The helical site on this CARD domain-containing protein from Bacillota posed a mixed chemical problem. Its leucines, isoleucines, methionine and phenylalanine lay among lysines and acidic residues, so a binder had to cover greasy surface without stranding charges away from water. All structures and changes in binding described here were computed, not measured.

Target sequence: MKKLEMIGQLADLKEIDYKNTLSISVLLELLIEKNLITRQDFVRKARELEAATLAEIILSRRSQTPVSSSPSQLNP

Starting minibinder, 94 residues: SIEDFKREVEKLGKQIDIDEKKIEKYEKIIENFEEEVAEEKEEAEEDGDEEEKAEVAEDEALLQALKDALKDLKENTIKFRDLEKLIVEFLKNN

Predicted starting complex, target first:
Amino acid sequence: MKKLEMIGQLADLKEIDYKNTLSISVLLELLIEKNLITRQDFVRKARELEAATLAEIILSRRSQTPVSSSPSQLNP
Amino acid sequence: SIEDFKREVEKLGKQIDIDEKKIEKYEKIIENFEEEVAEEKEEAEEDGDEEEKAEVAEDEALLQALKDALKDLKENTIKFRDLEKLIVEFLKNN
């Protein structure tokens, strides 16, 4: 019973991350669709704000997935 | 419309504020679970058979997964806040 509650809490934590990512992705796509920004503008600006952490995650998903079959491990 | 989009960005900022408060609640939940696992471990070490010790090990693995997920959520929430500010800045410059 207690273990099942904690598994539920783990799922809730991961759902919060997912919902936030989805919301930002939707807003970003709407900005691009309405020609308010370009994808290149977003990537350039993101690098300015996060010193390449987020932009590297986005870009590296295309060119390197060498780390074993461990999921959700993208940060260096 | 652009005004509707600005309202959605404001909703995102408020959701991030709510998530930061939820992080505080999960910290307490995880702290309580950690105390319970520590008690279970002491009991299993004193009088537990191998099945009880295996159950403690499973709880310890779950506790670590919760700690890791909370750490990831905290780090990502900071990134989400930075991205929200980026979007707000772009809207001001349109």
């Amino acid at each position: 019973m207690k273990k099942l509650e904690m598994i539920g809490q783990l799922a809730d934590l991961k759902e919060i991350d997912y919902k936030n990512t989805l919301s930002i992705s939707v807003l970003l796509e709407l900005l691009i669709e309405k020609n308010l920004i370009t994808r290149q503008d977003f990537v350039r600006k993101a690098r300015e704000l996060e010193a390449a952490t987020l932009a590297e995650i986005i870009l590296s998903r295309r060119s390197q997935t060498p780390v074993s079959s461990s999921p959700s491990q993208l940060n260096p | 419309s652009i005004e509707d989009f600005k309202r959605e960005v404001e909703k995102l900022g408020k959701q991030i504020d709510i998530d930061e408060k939820k992080i505080e609640k999960y910290e307490k939940i995880i702290e309580n679970f950690e105390e319970e696992v520590a008690e279970e471990k002491e009991e299993a070490e004193e009088d537990g058979d191998e099945e009880e010790k295996a159950e403690v090990a499973e709880d310890e693995a779950l506790l670590q997964a919760l700690k890791d997920a909370l750490k990831d959520l905290k780090e990502n929430t900071i990134k989400f806040r930075d991205l929200e500010k980026l979007i707000v800045e772009f809207l001001k410059n349109n």

The binder met the target with two helices. Each mutant was made from the reference, the best design so far, and compared with it. Residues belong to the binder unless labelled as the target's.

## Mutant 1

E36→P with A65→S decreased predicted affinity. E36, in helix 1, had formed a salt bridge with target K2, while A65, in helix 2, only grazed target L10. The mutant could not be placed reliably. Proline removes the charge and tends to disrupt helices, making it the likelier cause.

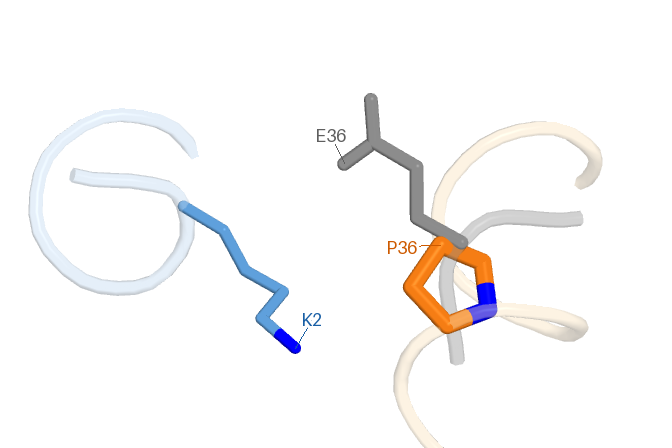
E36→P beside target K2, with the old side chain gray, the new one orange and the target's residues blue. In every panel, a dashed line is a polar contact in that particular model; the text goes by what most predictions agree on, which may be fewer bonds.

## Mutant 2

D59→F, L73→I and F90→L together scored below the reference. Along helix 2, D59 had paired with target K3, L73 had rested on target I16 and D17, and F90 had covered target I37, D41, F42 and K45. No dependable complex emerged, so the lost charge could not be separated from the altered hydrophobic shapes.

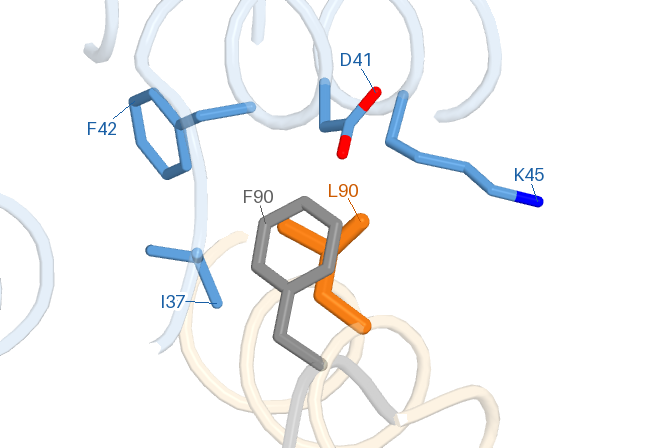
F90→L with target I37, D41, F42 and K45.

## Mutant 3

Predicted affinity fell with D19→S and F80→S. D19, in helix 1, had touched target I16 and hydrogen-bonded to target N20. F80, in helix 2, had lain against target N20, T21 and I24. The serines may have been too short to maintain these contacts, though their placement was uncertain.

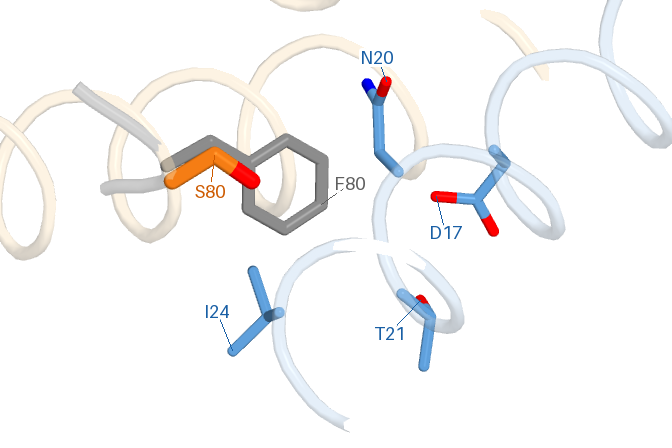
F80→S with target D17, N20, T21 and I24.

## Mutant 4

The combination E36→D, L62→A and I87→L scored below the reference. E36 had paired with target K2; on helix 2, L62 had nestled against target K3, M6 and I7, and I87 against target L31. The new arrangement was unresolved. Trimming leucine to a methyl group plausibly left a gap, but either conservative substitution could also have contributed.

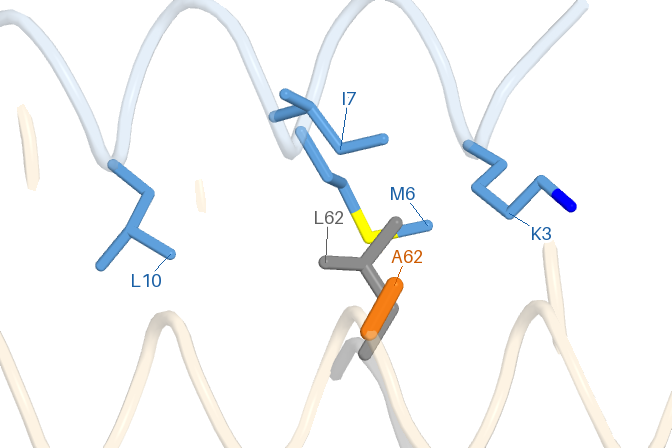
L62→A with target K3, M6, I7 and L10.

## Mutant 5

V9→F with D59→F lowered predicted affinity. V9, in helix 1, had only brushed target L27, whereas D59 had neutralized target K3. Both mutants containing F59 lacked a reliable binding geometry, suggesting that a ring was a poor replacement for the carboxylate.

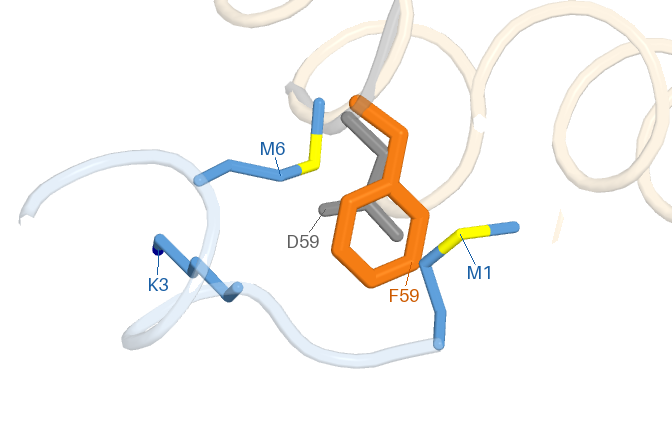
D59→F with target M1, K3 and M6.

## Mutant 6

With E40→M, A69→L and L70→Q, predicted affinity decreased. E40 had formed a salt bridge with target K2, A69 had sat against target L13, and L70 had skimmed the same leucine. Lost charge, crowding at 69 or added polarity at 70 could each have mattered; no trustworthy structure distinguished them.

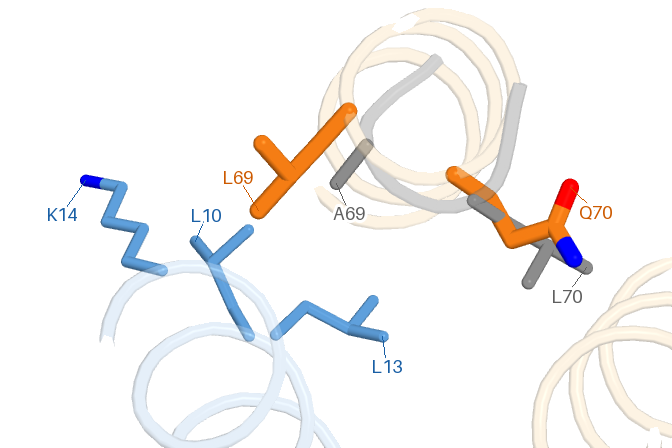
A69→L and L70→Q with target L10, L13 and K14.

## Mutant 7

E55→D with F80→N increased predicted affinity, and this mutant became the reference. In helix 2, D55 made a salt bridge with target K3, which E55 had scarcely reached. N80 kept contact with target I24 but gave up target N20 and T21. Elsewhere, I87 gained target F42, while E89 and F90 lost target K45. The new ion pair may have helped, or a small amide may have suited this partly polar patch better than a ring.

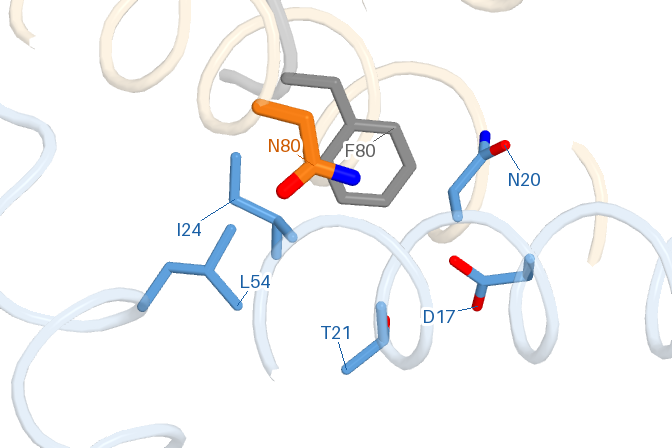
F80→N with target D17, N20, T21, I24 and L54.

## Mutant 8

N80→F, E84→R and F90→Y scored below the new reference. F80 recovered target N20 and T21, and Y90 kept target I37 while adding packing and a backbone hydrogen bond to target L36. R84 found no lasting partner where E84 had grazed target I24, and I87 lost target F42. That loss or the charge reversal may have outweighed the added contacts.

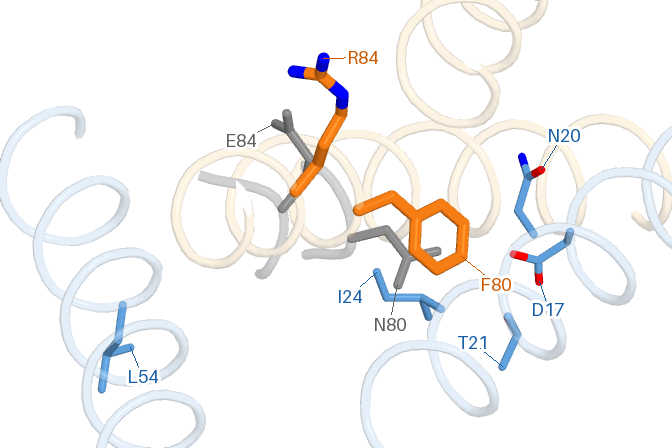
N80→F and E84→R with target D17, N20, T21, I24 and L54.

## Mutant 9

Predicted affinity dropped sharply with D19→N, D72→T and F90→Y. D19 had engaged target I16 and N20, D72 had lain at the edge of target D17, and F90 had touched target I37. No reliable complex was obtained. Since Y90 had been accommodated in mutant 8, suspicion fell tentatively on the other substitutions.

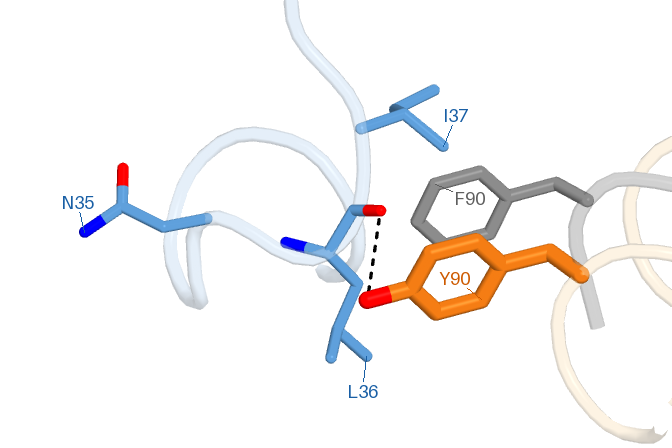
F90→Y with target N35, L36 and I37.

## Mutant 10

V9→M, L12→V and L73→I left predicted affinity essentially unchanged and were not kept. M9 and V12 retained their predecessors' partners, target L27 and I24 respectively. Position 73 moved from target I16 and D17 to target L10, L13 and K14. E8 gained target L27 and Q15 gained target I16 and N20, but D55 and E58 lost their salt bridges to target K3, and L62 lost target M6. Gains and losses apparently cancelled.

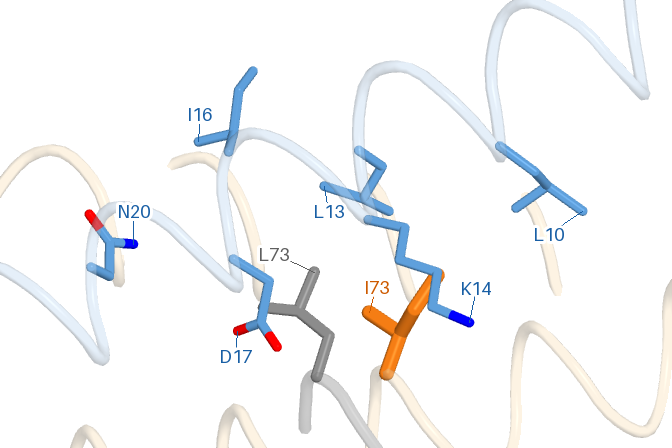
L73→I with target L10, L13, K14, I16, D17 and N20.

## Mutant 11

K22→W with L62→E scored far below the reference. K22, in helix 1, had made only glancing contact with target I16, whereas L62 had fitted against target K3, M6 and I7. The mutant's placement was uncertain, but burying a carboxylate beside methionine and isoleucine was probably costly. The bulky tryptophan may have added to the penalty.

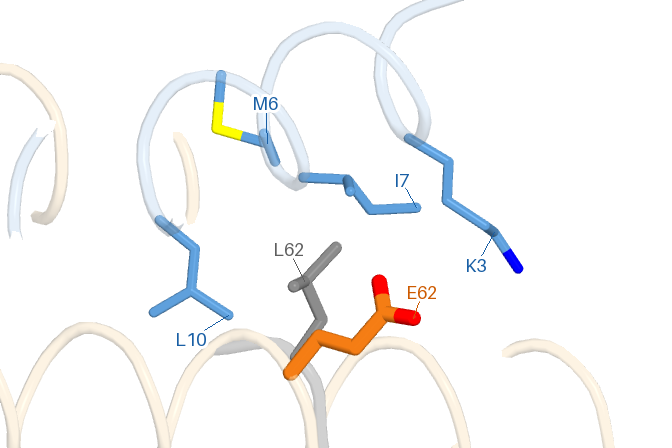
L62→E, laid onto the reference pose, with target K3, M6, I7 and L10.

## Mutant 12

D59→E, L62→G and I87→F produced a large decrease in predicted affinity. D59 had paired with target K3, L62 had covered target K3, M6 and I7, and I87 had lodged among target L27, L31 and F42. No convincing pose remained. Glycine likely emptied a packing site and loosened the helix, while phenylalanine may have overfilled another site.

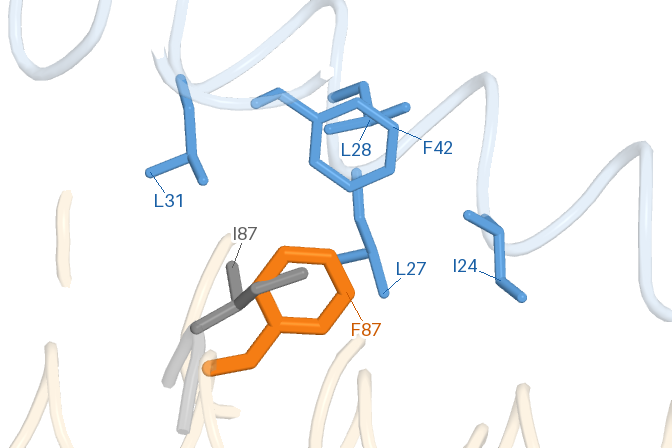
I87→F with target I24, L27, L28, L31 and F42.

## Mutant 13

The pair F33→M and T77→V scored below the reference. F33, in helix 1, had lain across target K2 and M6, and T77, in helix 2, had just reached target N20. Flexible methionine may have replaced the flat ring poorly, although the complex was too uncertain to confirm this.

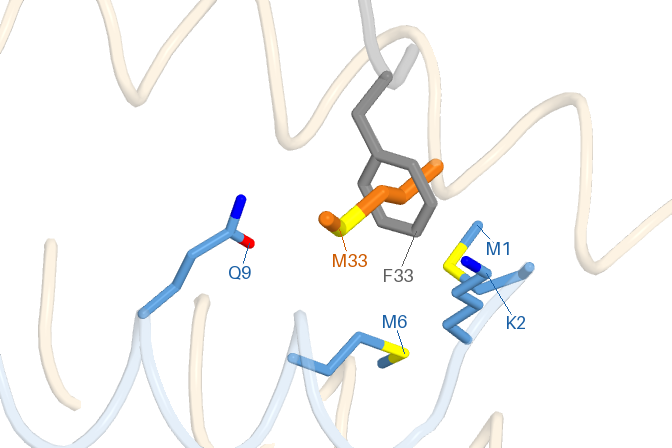
F33→M with target M1, K2, M6 and Q9.

## Mutant 14

D55→E, D82→A and F90→Y greatly increased predicted affinity, and all were carried forward with N80. Late in helix 2, D82 had touched target L49; A82 instead settled against target F42, K45 and A46. The restored E55 gave up the salt bridge to target K3, and position 90 moved from target I37 to L36.

The binder shifted as a whole: L12 gained target L27, K22 gained target I16 and L62 gained target L10, while F5 left target L27, L30 and L31. Replacing a strongly hydrated carboxylate with a helix-favoring methyl group plausibly allowed a closer fit. A82 was never tested alone, however, and Y90, previously seen in lower-scoring mutants, may have helped in this setting.

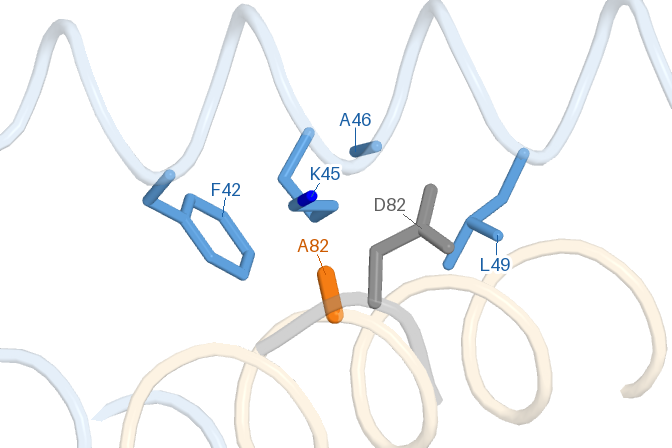
D82→A, with the old binder laid onto the new pose, beside target F42, K45, A46 and L49.

## Mutant 15

K79→Q with N80→F decreased predicted affinity. Q79, in helix 2, kept the lysine's contacts with target I24 and F42. F80 held target I24 and added target N20 and S23, and N76 gained a hydrogen bond to the backbone of target D17. These contacts did not explain the decline.

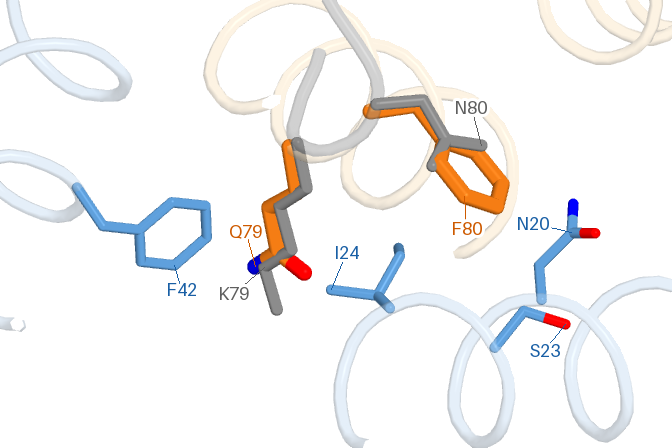
K79→Q and N80→F with target N20, S23, I24 and F42.

## Mutant 16

Combining E36→D with K79→Q put the mutant far below the reference. The shorter D36 kept the salt bridge to target K2 but no longer packed against it, and Q79 again retained target I24 and F42. So small a change hardly accounted for the drop, though glutamate's reach and lysine's charge may both have mattered.

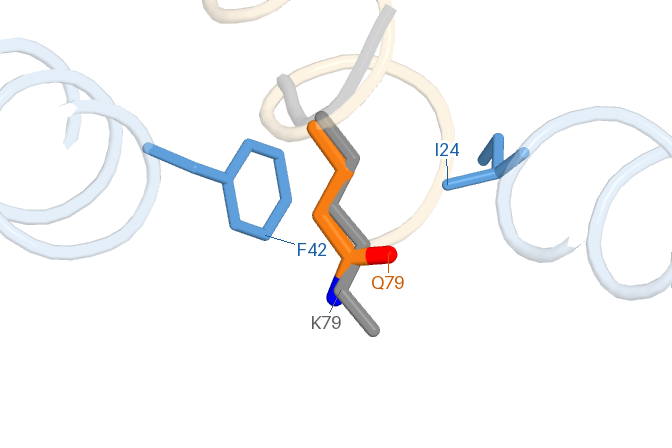
K79→Q with target I24 and F42.

## Mutant 17

L62→I with D72→V scored about level with the reference, which was retained. I62 kept target M6 and I7 while trading target L10 for K3. V72 rested against target D17, removing a close approach of like charges. Both substitutions may have been neutral, or relief at 72 may have offset a poorer fit at 62.

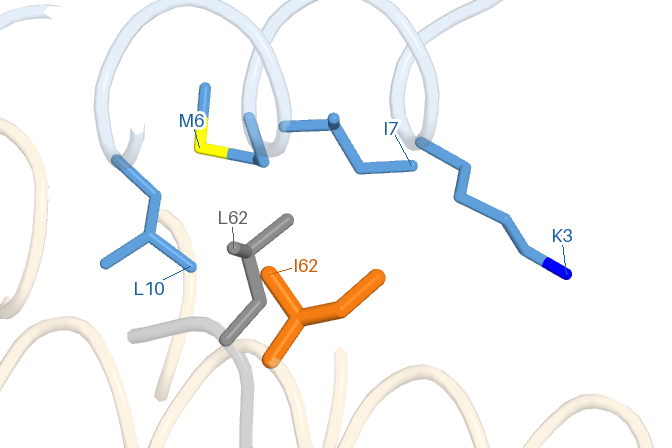
L62→I with target K3, M6, I7 and L10.

## The final design

Mutant 14 was the best overall, scoring far above the start with a confidently modelled interface. Its net substitutions were F80→N, D82→A and F90→Y.

Final sequence: SIEDFKREVEKLGKQIDIDEKKIEKYEKIIENFEEEVAEEKEEAEEDGDEEEKAEVAEDEALLQALKDALKDLKENTIKNRALEKLIVEYLKNN

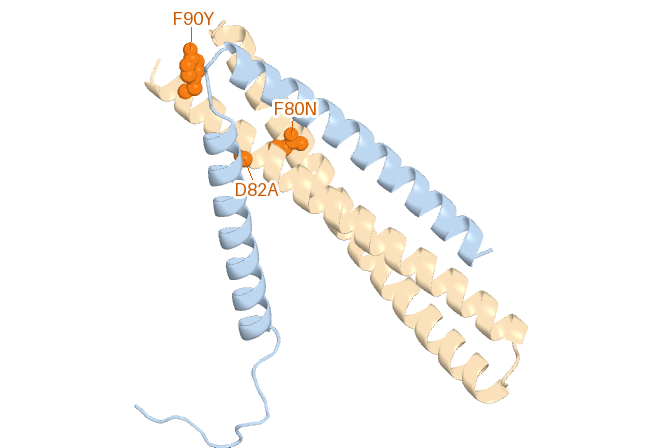
The final complex, with the target pale blue, the binder pale orange and side chains differing from the start as orange spheres.

## What the predictions favored

Because substitutions always came in groups, preferences at single positions remained inferences. The predictions favored a long nonpolar stripe: F33, L62 and L66 around target M6, Y26, A69 and L73 on target L13, and A82, L83 and L86 around target F42, followed by I87 on target L31 and Y90 on target L36. Position 62 appeared to need leucine or isoleucine, 82 a small uncharged side chain, and 80 an amide rather than a ring.

Polar partners completed the favored interface: E36 for target K2, E58 and D59 for target K3, D19 for target N20 and E89 for target K45, with K79 lying along target I24 and F42. The predictions disfavored combinations that shrank or charged position 62, put proline or aspartate at 36, placed phenylalanine at 59, or removed the charge at 19 or 79.